The target was the molybdopterin synthase sulfur carrier subunit from Gemmataceae, or possibly one domain of it. Its site combined a strand surface with a neighbouring patch of helix and loop, and the binder was a 123-residue nanobody.

Target sequence: MTQVLVHLRLFAVFRDTLGADLIPVELPAGSTVADLRQALYCRWPTLRNLLERSAIAINQEYASDNHVLSSGDEAALIPPVSGGQPFSPIP

Starting nanobody: QVQLQESGGGLVQPGGSLRLSCAASGDFDSIDYVGWYRQAPGHQRELVAVKSSSGTTAYTESVKGRFTISRDNARKMVYLQMNSLKPEDTAVYYCNALREIPTPGGGVPYNYWGQGTQVTVSS

The two are predicted to dock like this:
């Protein structure tokens, strides 16, 4: 049926674990960032914990889970900092 | 294993057209996604076009309406028709094929890349 294709851009632990820096993901049209997360949980069950703790940026901007995806979007998976601590301001 | 070889790059004037070809050898029938990526000096490699085995396509915004990806399984070819070329399309263009093999821990992606073909759009 109607599908959209987005690209995962992978960094750090995701790139190292999956052995790739860009991976396409096919989703039904109308899918949101939340739907993308669920698809990734199913696709890589052993990465679920990491994916749950990771931020997603769409086309280089952080996006809410409600954001609707379009074909050609780039989704960057941004893993948490070491130890799960949030980003700290630096002088 | 899949091996990819691009051809059809070259020098072209703005507004011109080129057709890039990518010849695959090996197990092309098992490839889940085919695509074209490009890299200009000083930039990351970026998506240009991708096509899934189900026929879904996606294009980066700057090429929508101008570029068309196609796949010919019988001839083991991937094509990129590039129309209305602009100087900003100047880059090395790479053919890509991706196969994902399922495992209990999740899919394992295998990316295959060509060596690249230069496209230069100059006034």
């Amino acid at each position: 049926m109607t599908q959209v294709l987005v690209h995962l851009r992978l960094f750090a632990v995701f790139r190292d674990t999956l052995g790739a820096d860009l991976i396409p993901v096919e989703l039904p049209a109308g899918s949101t960032v939340a739907d993308l997360r669920q698809a990734l949980y199913c696709r890589w069950p052993t990465l679920r914990n990491l994916l749950e703790r990771s931020a997603i940026a769409i086309n280089q901007e952080y996006a809410s889970d409600n954001h609707v995806l379009s074909s050609g979007d780039e989704a960057a998976l941004i893993p948490p900092v070491s130890g799960g601590q949030p980003f700290s301001p630096i002088p | 294993q899949v091996q990819l070889q691009e051809s059809g790059g070259g020098l072209v004037q703005p507004g011109g057209s080129l057709r890039l070809s990518c010849a695959a050898s090996g197990d092309f029938d098992s490839i889940d996604y085919v695509g074209w990526y490009r890299q200009a000096p000083g930039h990351q490699r970026e998506l240009v076009a991708v096509k899934s085995s189900s026929g879904t396509t996606a294009y980066t915004e700057s090429v929508k309406g101008r570029f068309t990806i196609s796949r010919d399984n019988a001839r083991k070819m991937v094509y990129l028709q590039m129309n209305s070329l602009k100087p900003e399309d100047t880059a090395v263009y790479y053919c890509n094929a991706l196969r994902e093999i399922p495992t209990p821990g999740g899919g394992v992606p295998y990316n295959y890349w060509g060596q690249g073909t230069q496209v230069t759009v100059s006034s």

All structures and binding effects here were computed rather than measured, so they may be mistaken. Numbering runs sequentially along each chain and follows no antibody scheme.

At the start, the binder's CDR1, CDR2 and framework covered the strands around target Leu5, His7, Pro24 and Glu26, while CDR3 reached toward target Leu18 and Arg43.

## Candidate 1: position 105

Changing Gly105 to Lys in CDR3 was predicted to impair binding severely. The glycine backbone had hydrogen-bonded to target Thr46, whereas the variant could not be placed reliably. Glycine allows turns that other residues resist, which may have mattered here.

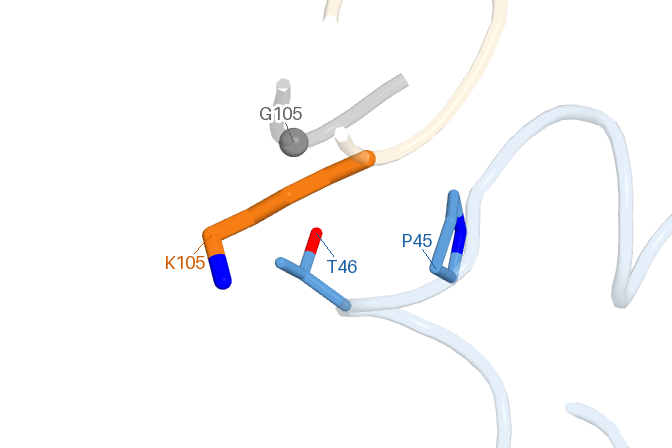
Gly105 to Lys overlaid on the earlier pose by target Pro45 and Thr46, with the old residue gray, the new orange and the target blue. These views use one predicted model apiece and draw its polar contacts as dashes; the description keeps to bonds found in a majority of the models.

## Candidate 2: position 106

Next door, Gly106 to Ile also brought a large predicted impairment. The glycine had only grazed target Arg43, Trp44 and Pro45, and isoleucine left the binding pose uncertain. Such light contacts did not explain the loss.

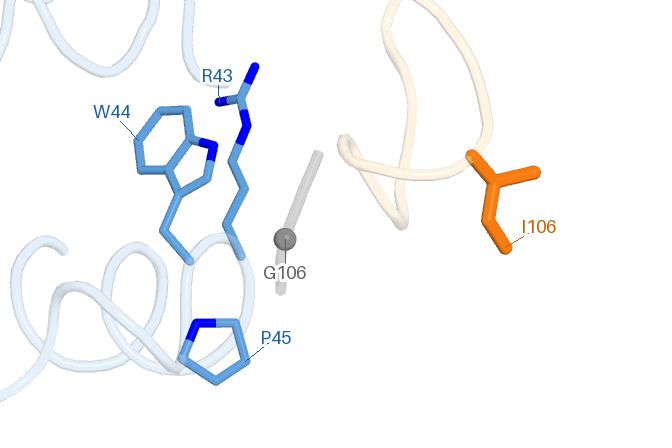
Gly106 to Ile superimposed on the earlier pose near target Arg43, Trp44 and Pro45.

## Candidate 3: positions 29, 56, 107 and 111

Asp29 to Phe, Thr56 to Ile, Gly107 to Ile and Asn111 to His were together predicted to impair binding sharply, so the starting design remained the current lead.

In CDR2, isoleucine removed the Thr56 hydroxyl, a likely partner for target Glu26. In CDR3, Gly107 had bonded through its backbone to target Arg43 and Trp44, while Asn111 was peripheral. CDR1's Asp29 had no stable contact. No dependable pose emerged, and no single change could be blamed.

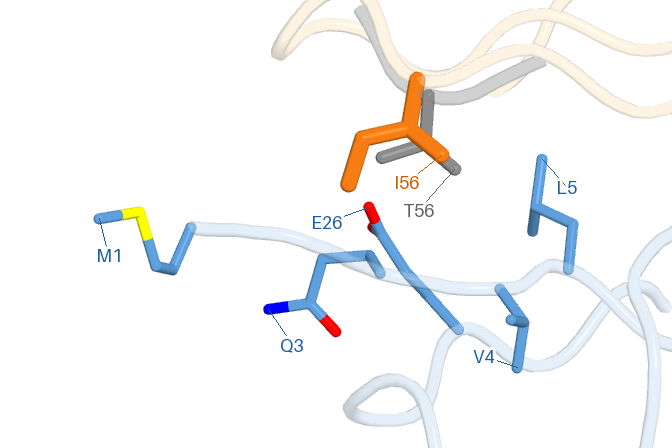
Thr56 to Ile on the earlier pose, with target Met1, Gln3, Val4, Leu5 and Glu26.

## Candidate 4: positions 50, 59, 104 and 106

Val50 to Trp and Tyr59 to Pro in CDR2, with Pro104 to Arg and Gly106 to Ile in CDR3, were predicted to improve binding greatly. All four entered the current lead.

Val50 had rested on target Leu5 and His7, whereas the broad tryptophan ring covered His7, Leu22, Ile23 and Pro24. Binder Ala58 gained packing and a backbone hydrogen bond with target His7. In the framework, Leu47 picked up target Leu22, while Tyr37 lost both His7 and Leu22.

Pro59 and Ile106 only brushed the target, and position 104 still had no stable contact. The wider tryptophan coverage was a plausible contributor, though never isolated. Ile106, unfavorable alone, was accommodated in this company.

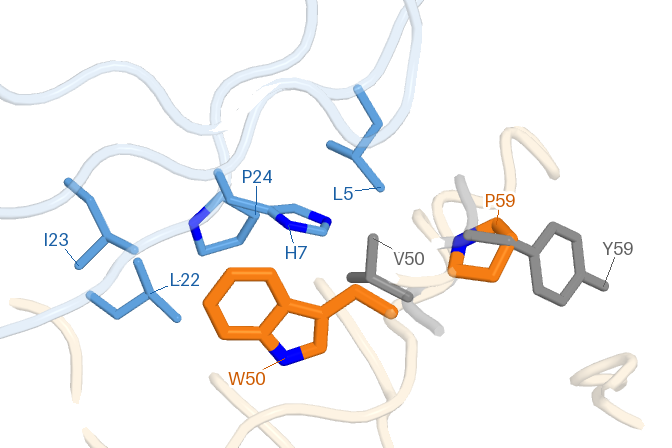
Val50 to Trp and Tyr59 to Pro, with target Leu5, His7, Leu22, Ile23 and Pro24.

## Candidate 5: position 58

Trimming Ala58 to Gly was predicted to impair binding badly. This CDR2 alanine had nestled against target Leu5, His7 and Ser71, with its backbone bonded to His7. Losing the methyl group probably cost packing and loosened the strand, and no reliable pose remained.

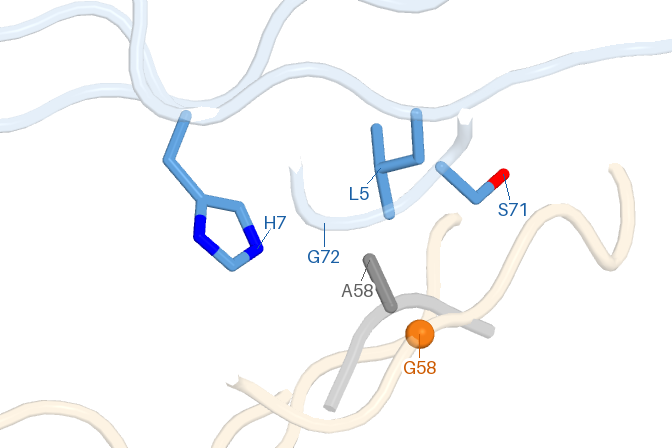
Ala58 to Gly overlaid on the earlier pose, with target Leu5, His7, Ser71 and Gly72.

## Candidate 6: position 59

With Pro59 to Thr, predicted binding was heavily impaired. Proline had skimmed target His7 and Gly72, and threonine skimmed only Gly72. More tellingly, binder Ala58 lost its backbone bond to target His7, suggesting that the rigid proline had held its neighbour in position.

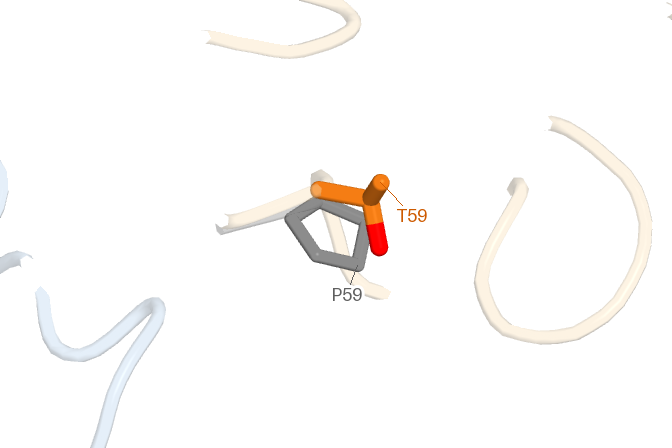
Pro59 to Thr, with no target residue near enough to show.

## Candidate 7: position 58

Enlarging Ala58 to Leu was predicted to impair binding strongly. The alanine's fit against target Leu5, His7 and Ser71 gave way to an uncertain pose. Taken with the glycine result, this suggested a space that suited a methyl group and little more.

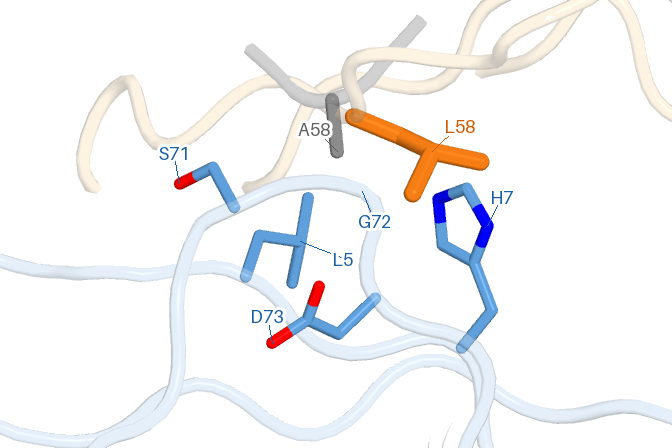
Ala58 to Leu on the earlier pose, with target Leu5, His7, Ser71, Gly72 and Asp73.

## Candidate 8: position 100

A large impairment in binding was predicted for Glu100 to Gln in CDR3. Glutamate had formed a salt bridge with target Arg43, and the variant found no convincing placement. Glutamine is similar in size but neutral, so the charge was probably what mattered.

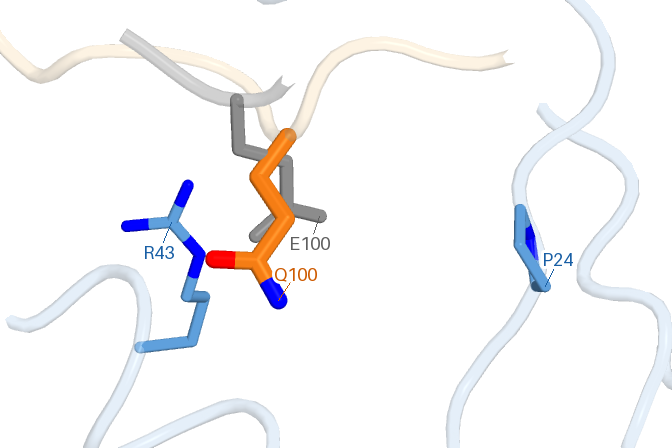
Glu100 to Gln beside target Pro24 and Arg43.

## Candidate 9: positions 56, 98, 106 and 109

Combining Thr56 to Ser, Leu98 to Arg, Ile106 to Leu and Pro109 to Leu was predicted to impair binding greatly. Thr56 had lain against target Gln3, Val4 and Leu5, Leu98 against target Pro24, and Pro109 against target Leu18 and Ile23, while Ile106 made only glancing contacts. The new pose was unreliable. Lost packing or a charge on a nonpolar surface could have contributed, but the effects were inseparable.

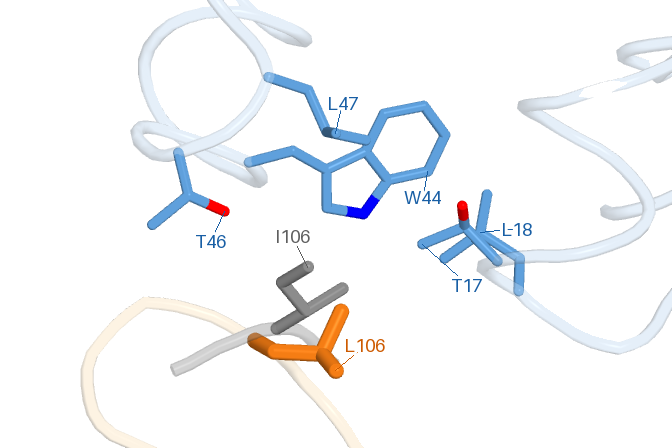
Ile106 to Leu on the earlier pose, with target Thr17, Leu18, Trp44, Thr46 and Leu47.

## Candidate 10: position 98

Leu98 to Ile in CDR3 was predicted to improve binding and joined the current lead. Both isomers sat against target Pro24, and binder Pro109 lost its packing with target Leu18, so the contacts did not explain the gain. Branching nearer the backbone may have suited the local shape.

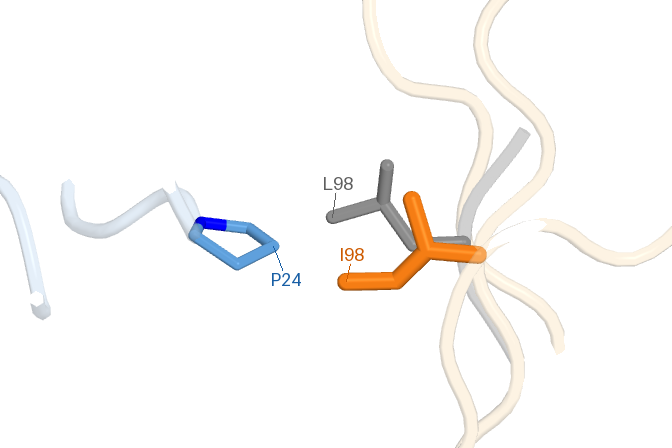
Leu98 to Ile beside target Pro24.

## Candidate 11: position 33

In CDR1, Tyr33 to Thr was predicted to impair binding severely. The aromatic ring had spanned target Leu5 and Pro24, but the shorter threonine reached only Pro24. Binder Ser52 gained packing with target Leu5, and binder Gly107 a backbone bond to target Trp44, apparently without compensating.

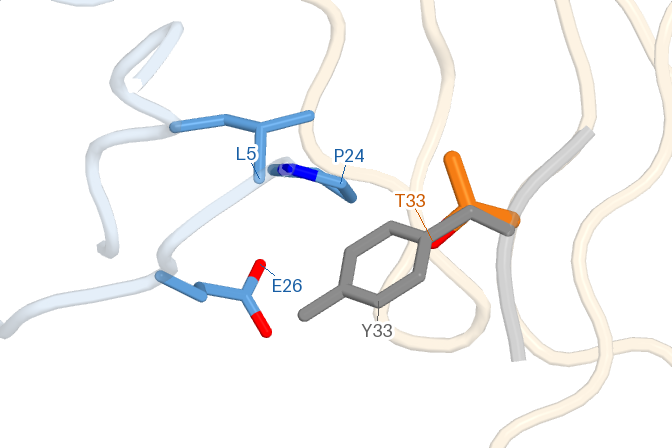
Tyr33 to Thr, with target Leu5, Pro24 and Glu26.

## Candidate 12: position 56

Thr56 to Asp greatly impaired predicted binding. Threonine had packed along target Gln3, Val4 and Leu5 and hydrogen-bonded to Glu26, whereas the variant had no trustworthy pose. A carboxylate in place of that hydroxyl would be expected to repel the glutamate.

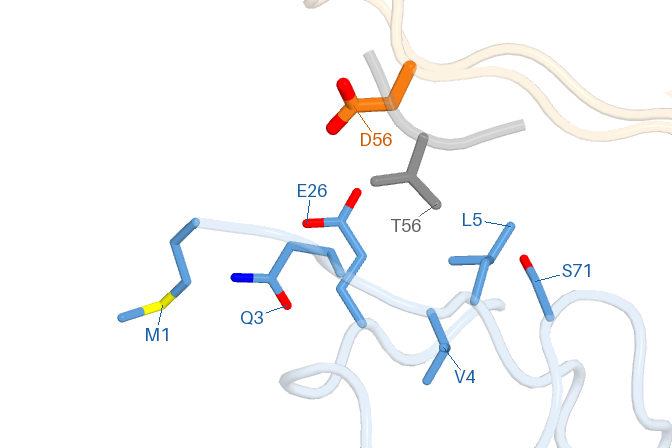
Thr56 to Asp, with target Met1, Gln3, Val4, Leu5, Glu26 and Ser71.

## Candidate 13: positions 33, 59, 107 and 109

Tyr33 to Trp, Pro59 to Gly, Gly107 to Leu and Pro109 to Glu were jointly predicted to impair binding sharply. The set enlarged the ring over target Leu5 and Pro24, added bulk near target Arg43 and Trp44, and put a charge where Pro109 had met target Ile23. Removing both prolines may also have loosened the backbone. With the pose uncertain, the cause stayed unresolved.

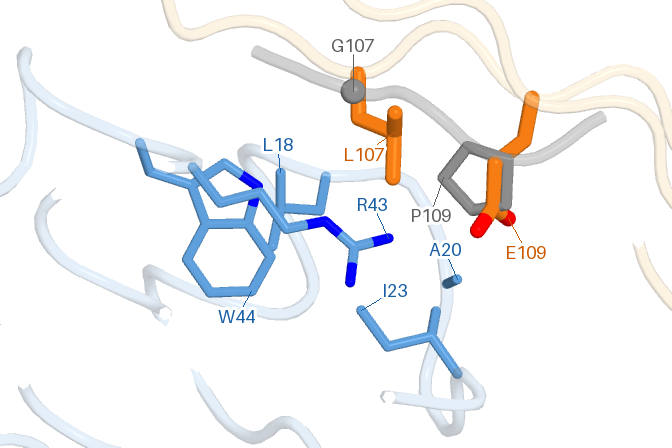
Pro109 to Glu and Gly107 to Leu on the earlier pose, with target Leu18, Ala20, Ile23, Arg43 and Trp44.

## Candidate 14: positions 33, 54, 100 and 106

For Tyr33 to Phe, Ser54 to Pro, Glu100 to Tyr and Ile106 to Val, the prediction was much impaired binding. The changes removed the serine that bonded to target Glu26 and the charge that paired with target Arg43. They also altered side chains resting on target Leu5, Pro24 and Trp44. No credible pose resulted. The lost charge was a reasonable suspect after candidate 8, though not isolated here.

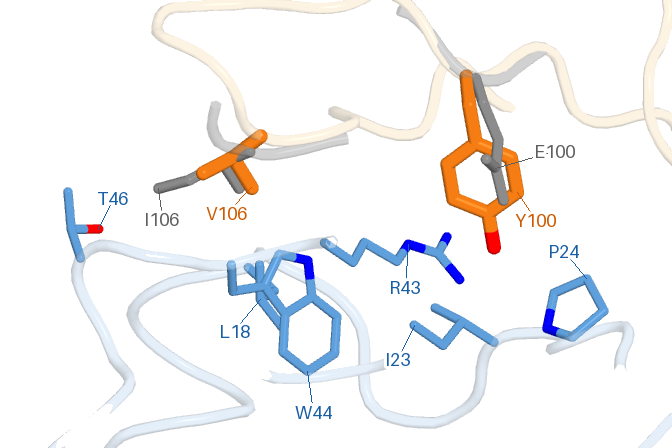
Ile106 to Val and Glu100 to Tyr on the earlier pose, with target Leu18, Ile23, Pro24, Arg43, Trp44 and Thr46.

## Candidate 15: position 107

Gly107 to Thr was predicted to improve binding and became part of the current lead. By this stage the glycine only brushed target Arg43 and Trp44, and threonine restored backbone hydrogen bonds to both. Binder Gly105 gained backbone bonding to target Thr46, and binder Ile106 settled against target Leu18. Since the new bonds used the binder's backbone, the branched side chain probably helped by shaping the loop.

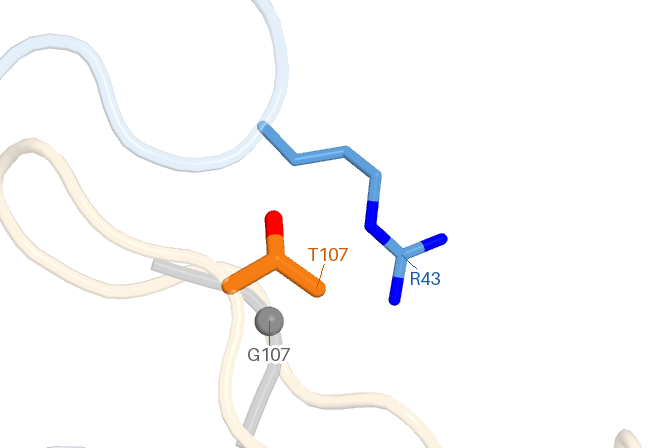
Gly107 to Thr beside target Arg43.

## Candidate 16: position 107

Thr107 to Ile was predicted to leave binding essentially unchanged, and threonine stayed. Isoleucine kept the backbone bonds and added packing against target Arg43, while binder Val108 lost its packing with target Leu18. The threonine hydroxyl therefore seemed dispensable, and the branching shared by both residues may have mattered more.

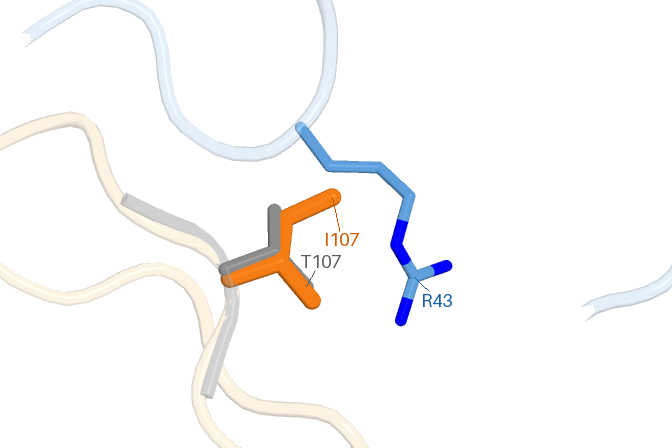
Thr107 to Ile beside target Arg43.

## The resulting design

Candidate 15 was the best overall, with predicted binding far better than at the start. It carried Val50 to Trp, Tyr59 to Pro, Leu98 to Ile, Pro104 to Arg, Gly106 to Ile and Gly107 to Thr, and its interface was modelled with confidence.

Final sequence: QVQLQESGGGLVQPGGSLRLSCAASGDFDSIDYVGWYRQAPGHQRELVAWKSSSGTTAPTESVKGRFTISRDNARKMVYLQMNSLKPEDTAVYYCNAIREIPTRGITVPYNYWGQGTQVTVSS

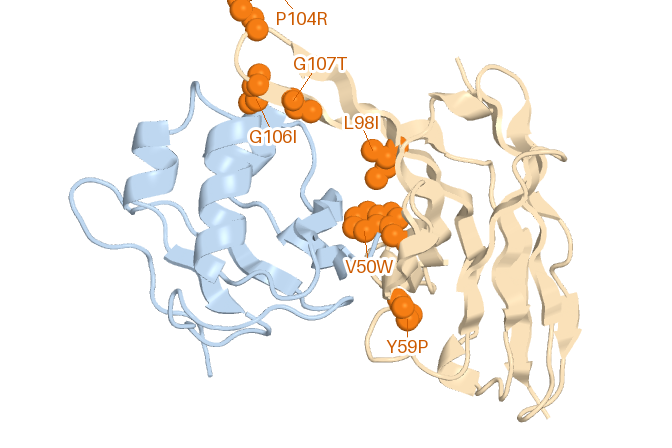
The final complex, with the target pale blue, the binder pale orange and the changed side chains as orange spheres.

On the strands, the predictions favored broad aromatic coverage: binder Tyr33 across target Leu5 and Pro24, and binder Trp50, never tested alone, across target His7 and Leu22 through Pro24. Binder Ile98 added nonpolar packing at target Pro24. Beside target His7, the preference was for a small Ala58 followed by a rigid Pro59. Target Glu26 was met by hydroxyls at binder Ser52, Ser54 and Thr56.

In CDR3, the predictions favored a negative Glu100 opposite target Arg43, glycine at 105, and threonine or isoleucine at 107, with the loop backbone bonded to target Arg43, Trp44 and Thr46. Nonpolar Ile106, Val108 and Pro109 covered target Leu18, although Ile106 was accepted only alongside other changes. The binder changes they argued against were shrinking the ring at 33, putting an acid at 56, resizing 58, and giving up the proline at 59, the charge at 100 or the glycine at 105.